Mutating an antibody Fv against an anti-sigma factor antagonist

The target was an anti-sigma factor antagonist from Micromonosporaceae, possibly a single domain of it.

Target sequence: MTSINGRWSHRICRDGATATVALSGELDMTADPALTALLTAELDHPGTEEVRADLHAVTFIDSWTISTLVRTYRAAHAGGRRFVVTQPHGHVRRVLDVAGVLATLTAPPA

Starting Fv, with heavy (H:) and light (L:) chains each numbered sequentially: VH: EVQLVQSGAEVKKPGASVKVSCKASGYTFLDFAIHWVRQAPGQGLEWMGRIMIFLAFTNYAQKFQGRVTMTRDTSISTAYMELSRLRSDDTAVYYCARDMLNYWGQGTLVTVSS VL: QSVLTQPPSVSEAPRQRVTISCSGSSSNGGDLLFHWYQQLPGKAPKLLIYYNNRRPAGVSDRFSGSKSGTSASLAISGLQSEDEADYYCAASPYGLIPLVFGGGTKLTVL

In silico complex, binder last:
Amino acid sequence: MTSINGRWSHRICRDGATATVALSGELDMTADPALTALLTAELDHPGTEEVRADLHAVTFIDSWTISTLVRTYRAAHAGGRRFVVTQPHGHVRRVLDVAGVLATLTAPPA
Amino acid sequence: EVQLVQSGAEVKKPGASVKVSCKASGYTFLDFAIHWVRQAPGQGLEWMGRIMIFLAFTNYAQKFQGRVTMTRDTSISTAYMELSRLRSDDTAVYYCARDMLNYWGQGTLVTVSS
Amino acid sequence: QSVLTQPPSVSEAPRQRVTISCSGSSSNGGDLLFHWYQQLPGKAPKLLIYYNNRRPAGVSDRFSGSKSGTSASLAISGLQSEDEADYYCAASPYGLIPLVFGGGTKLTVL
């Protein structure tokens, strides 16, 4: 799986209409535009109905990355696709909760 | 280019309210939070709170809880901060700032005098 | 009233190095992430350092930040007359909010 810049990396696993982007490491403002391009490409992949951003291996997130996740969520749902964040924990989960986005971004599919 | 342009200076009497606007351009307004920070004359910076624009979710500093309201109008990409029951020690320059406070408005002087 | 304590002023000669300290309380000490802002006279603050030691694009590498326990330091090397400004530390337990500013330090380049 490709490492983008030494602070973070990703793997993509596809299962039917769901693409899971497993992110690792530290995500801050230097992760863009690569992180945006990555998530957008998966949303636009033919046959994809859902993209999951899995944060199990993510140890740090900042407000810039939160904005990227919010933007991806908005774009997905405007296009009739689903975007969901899975497995945030520790500091990352607390940051998402304090920022007011945890419930929205982790909500199960309807 | 990211820009935050604030409304003009205001003079208020004690007991009144003030509502300062912050118009955003150069980015997608819904994607980011806006913070409000004030600075009394000759004093330091004081964080007042922030609003996450997409969900209108707010966090206020405890000192201002009950007197401050932060809102936005997404149709004109504008955030607002309203401070009520003004007193003379609310005289300050009020700033809006985006995200990590890495983009700042020009500031709005609010003077509270009788 | 700030829980972050900065010296009110520091001074140093041109081309030298200065450090500005920022002392936090011991409560929540291990969780704080520190930021530094420069405010030129009559201007809005400018972000210099975020998350203890990270530098945004466009900020000179003469500025560096560090954290030790509940305290942070801003170092400015190769001092120039245009570095005369007020410098504020800020901290937050989640890298976002709640945000607390120090009282500010006036830097004079003699």

All structures and binding effects described here were computed, and none was measured.

Trial 1. H:L55F, in CDR-H2, left predicted affinity lower than that of the starting design, the first baseline. The leucine had rested against the target's V101. The phenylalanine kept that contact and reached target T104, while L:R54 added packing with target D28, but H:F32 lost its contact with target W64. The larger ring may have shifted the Fv enough to cost more elsewhere than it gained locally.

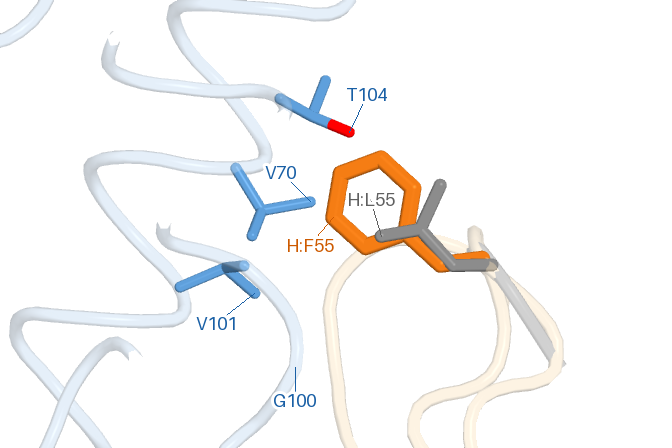
H:L55F beside target V70, G100, V101 and T104, with the old side chain in gray, the new one in orange and target residues in blue. The close-ups each come from a single predicted structure, whose polar contacts are dashed; the text goes by what most predictions agree on, which may be fewer bonds.

Trial 2. H:D99Y, in CDR-H3, was predicted to weaken binding greatly. The aspartate had formed a hydrogen bond to S67, on a target helix. With tyrosine, the complex could not be modelled reliably, so no new contacts could be read. A short polar group suits a serine partner, and a bulky ring probably did not fit the same space.

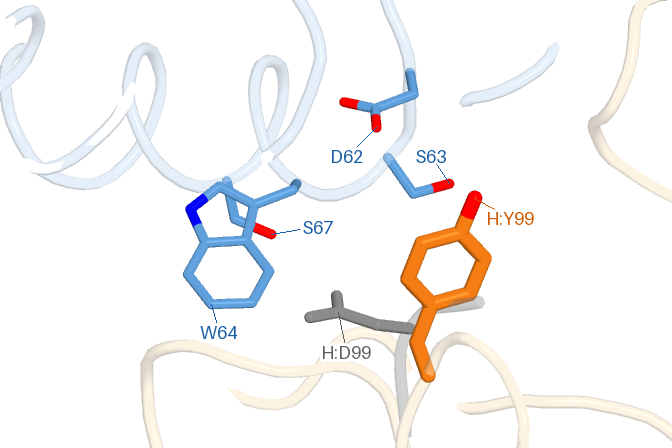
H:D99Y with target D62, S63, W64 and S67.

Trial 3. H:F54E, in CDR-H2, was flagged for a large predicted loss of affinity. The phenylalanine had lain against V70, Y73 and R74 along a target helix, and the variant gave no dependable binding arrangement. Glutamate might seem a natural partner for R74, but an arginine also has a long hydrocarbon stem. Together with the valine and tyrosine, that stem likely formed a surface better suited to a ring than to a charge.

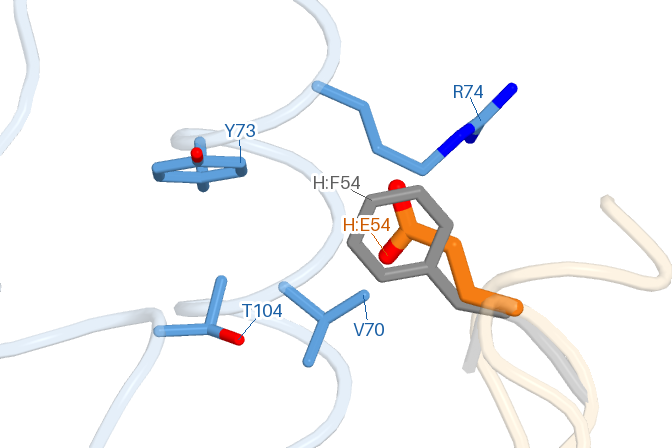
H:F54E laid onto the baseline's pose, with target V70, Y73, R74 and T104.

Trial 4. H:F54D came out far weaker than the baseline in the prediction. Again the ring that covered target V70, Y73 and R74 was removed, and again the placement of the Fv was uncertain. Since acids of both lengths fared badly, reach was probably not the issue. The likelier cause was the exchange of a broad nonpolar face for a group that prefers water.

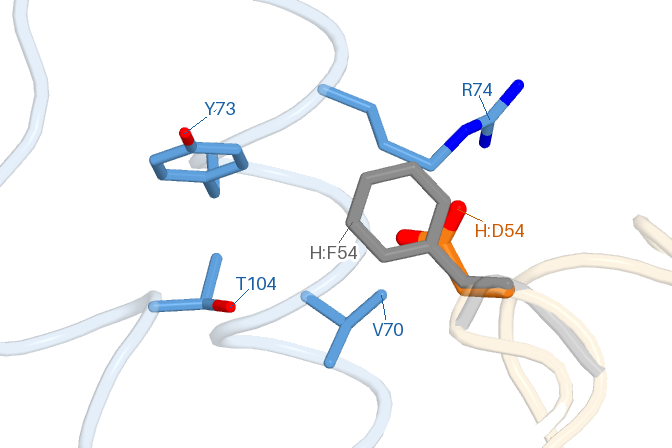
H:F54D superimposed on the baseline's pose, with target V70, Y73, R74 and T104.

Trial 5. With H:L30Y, in CDR-H1, computed affinity fell far below the baseline. Leucine and tyrosine both lay against the target's R74, and the only contact lost was between L:L96 and target S63. That small difference did not explain so large a drop, but it showed that keeping a contact partner need not preserve predicted affinity.

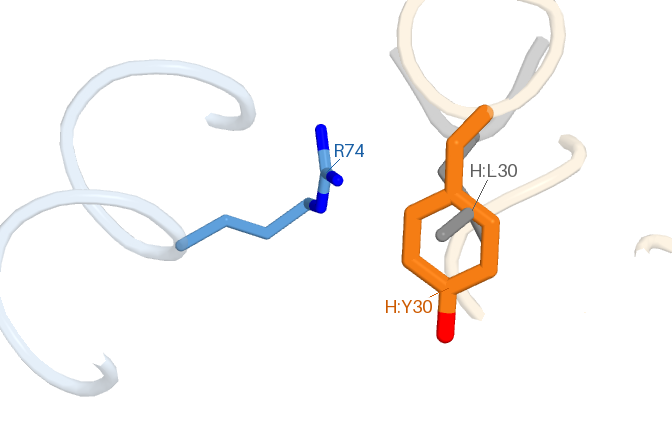
H:L30Y next to target R74.

Trial 6. H:F57H+H:N102V was predicted to improve binding. In CDR-H2, H:F57 had covered the target's A99 and G100, whereas the histidine met only G100. L:I97 picked up the contact with A99, and L:L96 lost its contact with target S63. Position H:102, in CDR-H3, had no lasting contact with the target as either asparagine or valine, so any effect there was presumably indirect, perhaps through the shape of the loop. This trial could not assign the gain to either mutation, and both were carried into the new baseline.

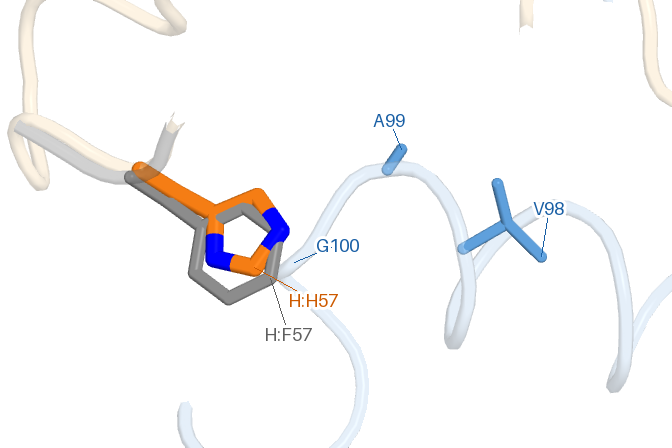
H:F57H with target V98, A99 and G100.

Trial 7. H:L30Y+H:L55V was flagged for a predicted affinity loss. The tyrosine still met target R74, but the valine only grazed target G100, V101 and T104, where leucine had sat firmly against V101. New contacts joined H:F54 to target T104, H:D99 to S63 and L:R54 to R7, while L:Y94 lost target V98 and L:I97 lost A99. Valine may have been too short for the site, though H:L30Y had already scored poorly alone, so the loss could not be pinned on H:L55V.

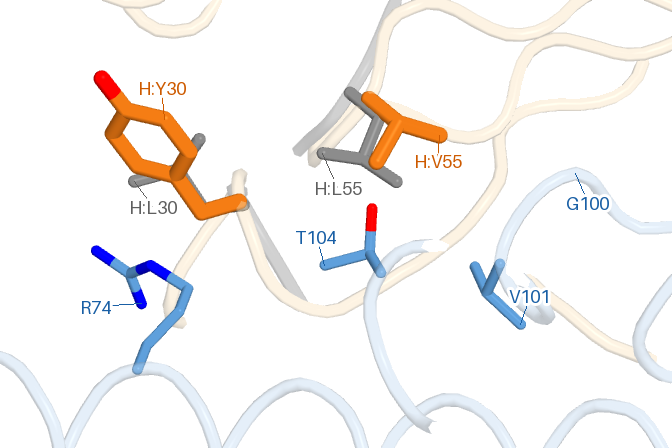
H:L30Y+H:L55V with target R74, G100, V101 and T104.

Trial 8. H:F32H+H:H57F was about equivalent to the baseline in predicted affinity. In CDR-H1, H:F32 had lain against target W64 and S67. The histidine gave up W64 but stayed on S67 and formed a hydrogen bond to it. The restored H:F57 covered target A99 as well as G100. Elsewhere, L:Y50 gained a hydrogen bond to target D28, and L:L96 replaced L:I97 against A99. The new polar contacts may have offset the lost aromatic packing, and neither mutation was kept.

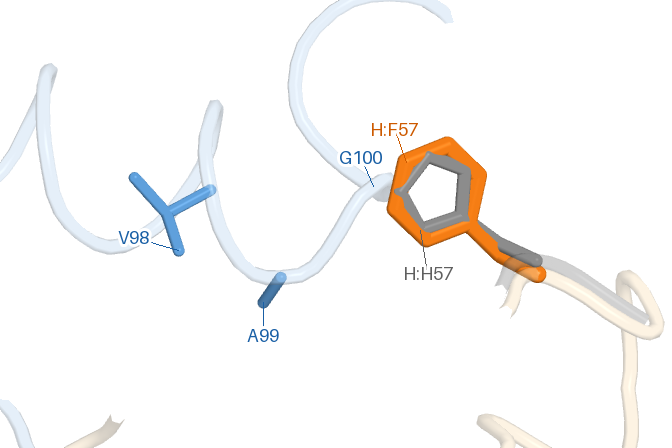
H:H57F with target V98, A99 and G100.

Trial 9. Under H:L30T+H:D99F, predicted affinity was greatly diminished. In the baseline, H:L30 leaned on target R74, and H:D99 now only brushed target S63. The variant could not be placed on the target with confidence. The result echoed H:D99Y and fitted the idea that H:99 had little room for a ring, although the shorter, more polar threonine at H:30 may also have contributed.

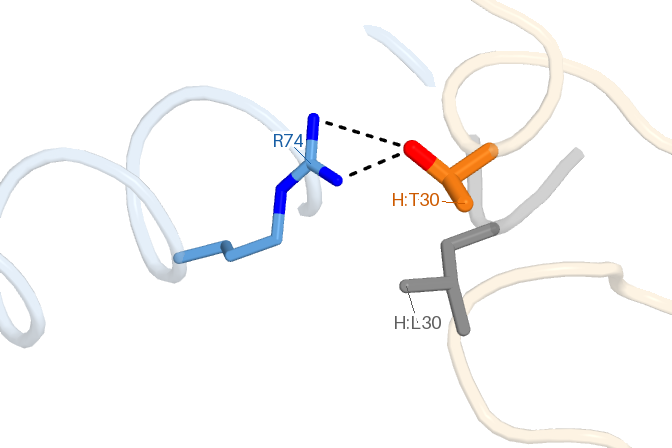
H:L30T next to target R74.

Trial 10. H:D31S, in CDR-H1, was computed to weaken binding sharply. The serine preserved the aspartate's backbone hydrogen bond to target S67 and its packing against R71, but the salt bridge to R74 disappeared. With the other contacts intact, the negative charge appeared to be what mattered. The same arginine thus seemed to favor an acid at H:31 and a nonpolar ring at H:54.

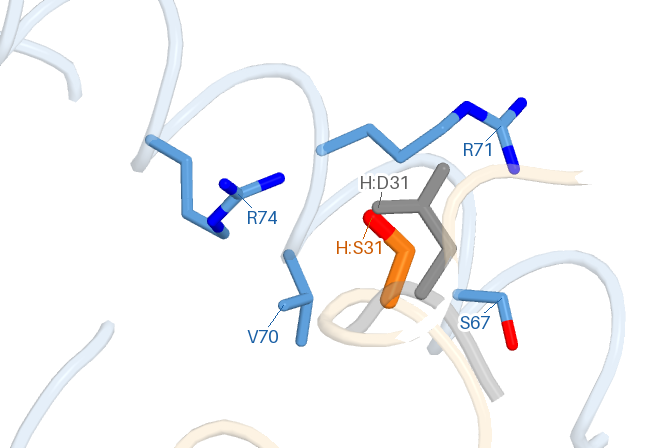
H:D31S with target S67, V70, R71 and R74.

Trial 11. H:M52E, in CDR-H2, was flagged for a predicted affinity gain. The methionine had touched target V70 and V101, and the glutamate retained only V101, with no new salt bridge or hydrogen bond to the target. The contacts did not account for the improvement. Longer-range attraction to the target's arginines or an effect on the loop itself was conceivable, but neither was shown. H:M52E joined the baseline.

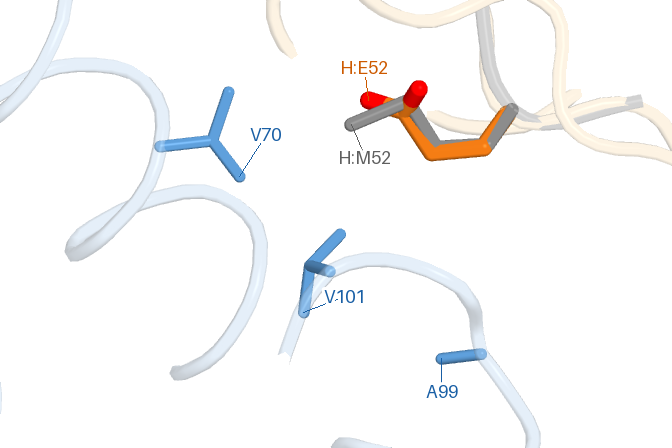
H:M52E with target V70, A99 and V101.

Trial 12. H:D99N was modelled as weaker than the baseline. By this stage the aspartate sat against target S63 and formed a hydrogen bond to it, and the asparagine did both as well. Its neighbor H:M100, however, lost contact with target D62. The amide scored less badly than the rings had, which suggested that small size and polarity mattered at H:99 and that the carboxylate added something further, perhaps by holding CDR-H3 in position.

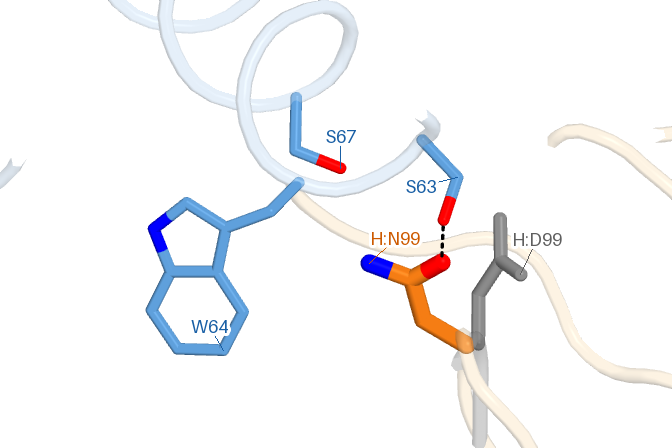
H:D99N with target S63, W64 and S67.

Trial 13. H:M100H+L:G95Y lowered predicted affinity relative to the baseline. In CDR-H3, the methionine had stretched across target M29, D62 and S63, whereas the histidine met only S63, to which it formed a hydrogen bond. In CDR-L3, the glycine had made no stable contact, and the tyrosine merely skimmed target I61, S63 and V95. The light chain also lost the contacts of L:Y51 with target F60 and L:Y94 with V98, along with the salt bridge from L:R54 to E26. The two rings may have displaced that chain, but their effects could not be separated.

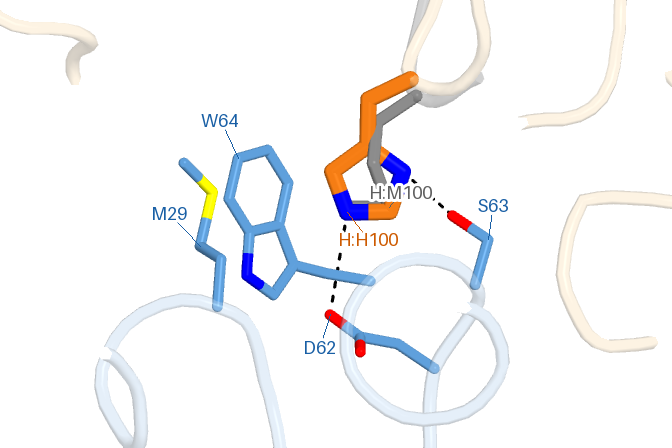
H:M100H with target M29, D62, S63 and W64.

Trial 14. L:L96F, in CDR-L3, had essentially no effect on predicted binding. Leucine and phenylalanine each made only glancing contact with target S63. The position probably lay at the rim of the interface, where extra bulk found little to cover or collide with. The baseline kept its leucine.

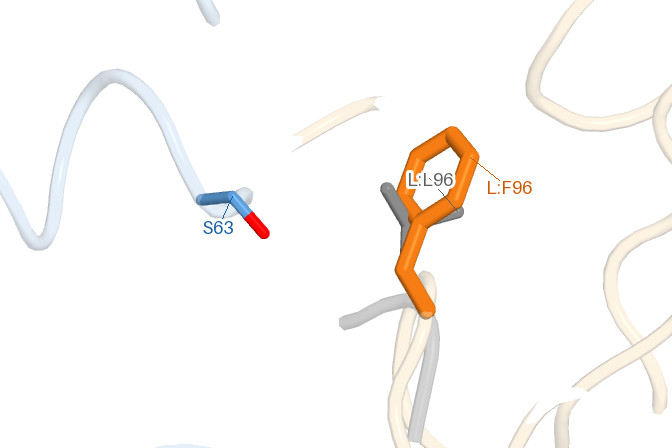
L:L96F next to target S63.

Trial 15. H:H57F was flagged as making little difference to predicted affinity. In this background, either ring lay against target A99 and G100. Because reversing the mutation cost nothing evident, the gain in trial 6 may have owed more to H:N102V, although that mutation was never tested alone and H:M52E had been added since. The histidine stayed.

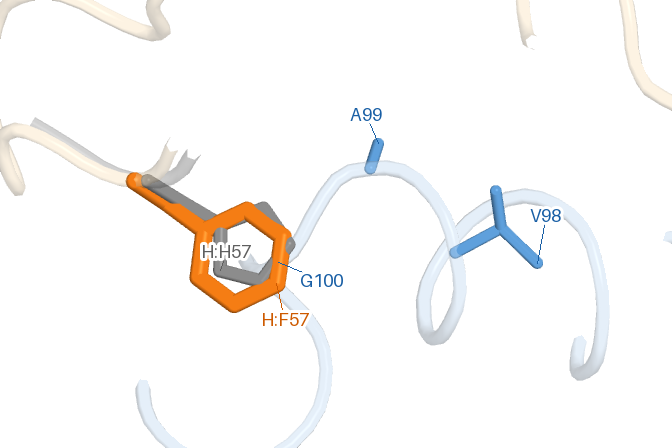
H:H57F with target V98, A99 and G100.

Trial 16. L:P98I, in CDR-L3, was predicted to be stronger than the baseline. The proline had made no consistent contact, while the isoleucine settled against the target's V98, a natural pairing of branched nonpolar side chains. L:G95 also gained a backbone-to-backbone hydrogen bond with target S63, and L:I97 came to rest against that serine. In exchange, H:R50 lost its hydrogen bond to the backbone of target A99, and H:M100 lost D62 and S63. Removing the proline may have freed CDR-L3 to fit the target more closely, and the mutation was kept.

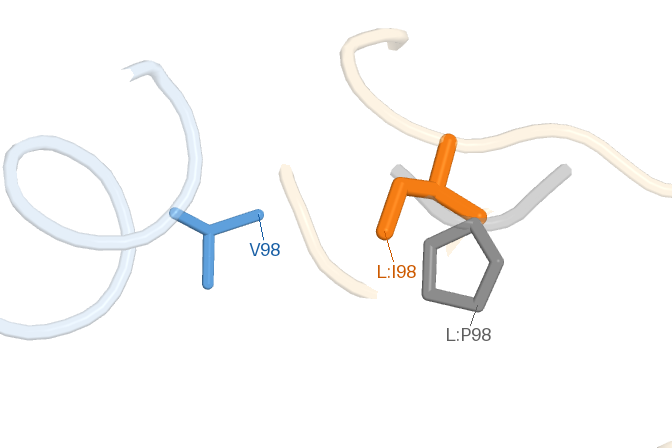
L:P98I next to target V98.

The best design overall carried H:M52E+H:F57H+H:N102V+L:P98I. It was predicted to bind far better than the starting Fv, and its interface was modelled with confidence.

Final sequence: VH: EVQLVQSGAEVKKPGASVKVSCKASGYTFLDFAIHWVRQAPGQGLEWMGRIEIFLAHTNYAQKFQGRVTMTRDTSISTAYMELSRLRSDDTAVYYCARDMLVYWGQGTLVTVSS VL: QSVLTQPPSVSEAPRQRVTISCSGSSSNGGDLLFHWYQQLPGKAPKLLIYYNNRRPAGVSDRFSGSKSGTSASLAISGLQSEDEADYYCAASPYGLIILVFGGGTKLTVL

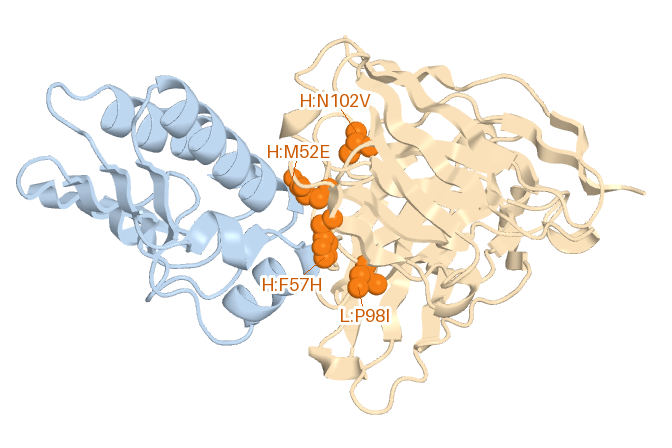
The whole final complex, with the target in pale blue, the Fv in pale orange and side chains that differ from the start as orange spheres.

On the target helix bearing V70, Y73 and R74, the predictions favored an aromatic ring at H:54, an acid at H:31 to pair with R71 and R74, and leucine at H:30. Around target V98 to V101, they favored branched nonpolar side chains, with isoleucine at L:98 and leucine at H:55, while histidine and phenylalanine served about equally at H:57. Glutamate at H:52 and, less certainly, valine at H:102 were preferred for reasons the contacts did not reveal.

Near target S63, the predictions favored aspartate at H:99 and a close approach by the CDR-L3 backbone at L:G95. The final model also relied on contacts that were never mutated: L:Y94 against target R94, V95 and V98, L:Y51 against F60 and D62, and the salt bridges from L:R54 to E26 and D28. The changes most disfavored were an acid at H:54, loss of the charge at H:31, and a bulky ring at H:99 or H:30. Smaller predicted losses argued against phenylalanine at H:55, asparagine at H:99 and the combination H:M100H+L:G95Y.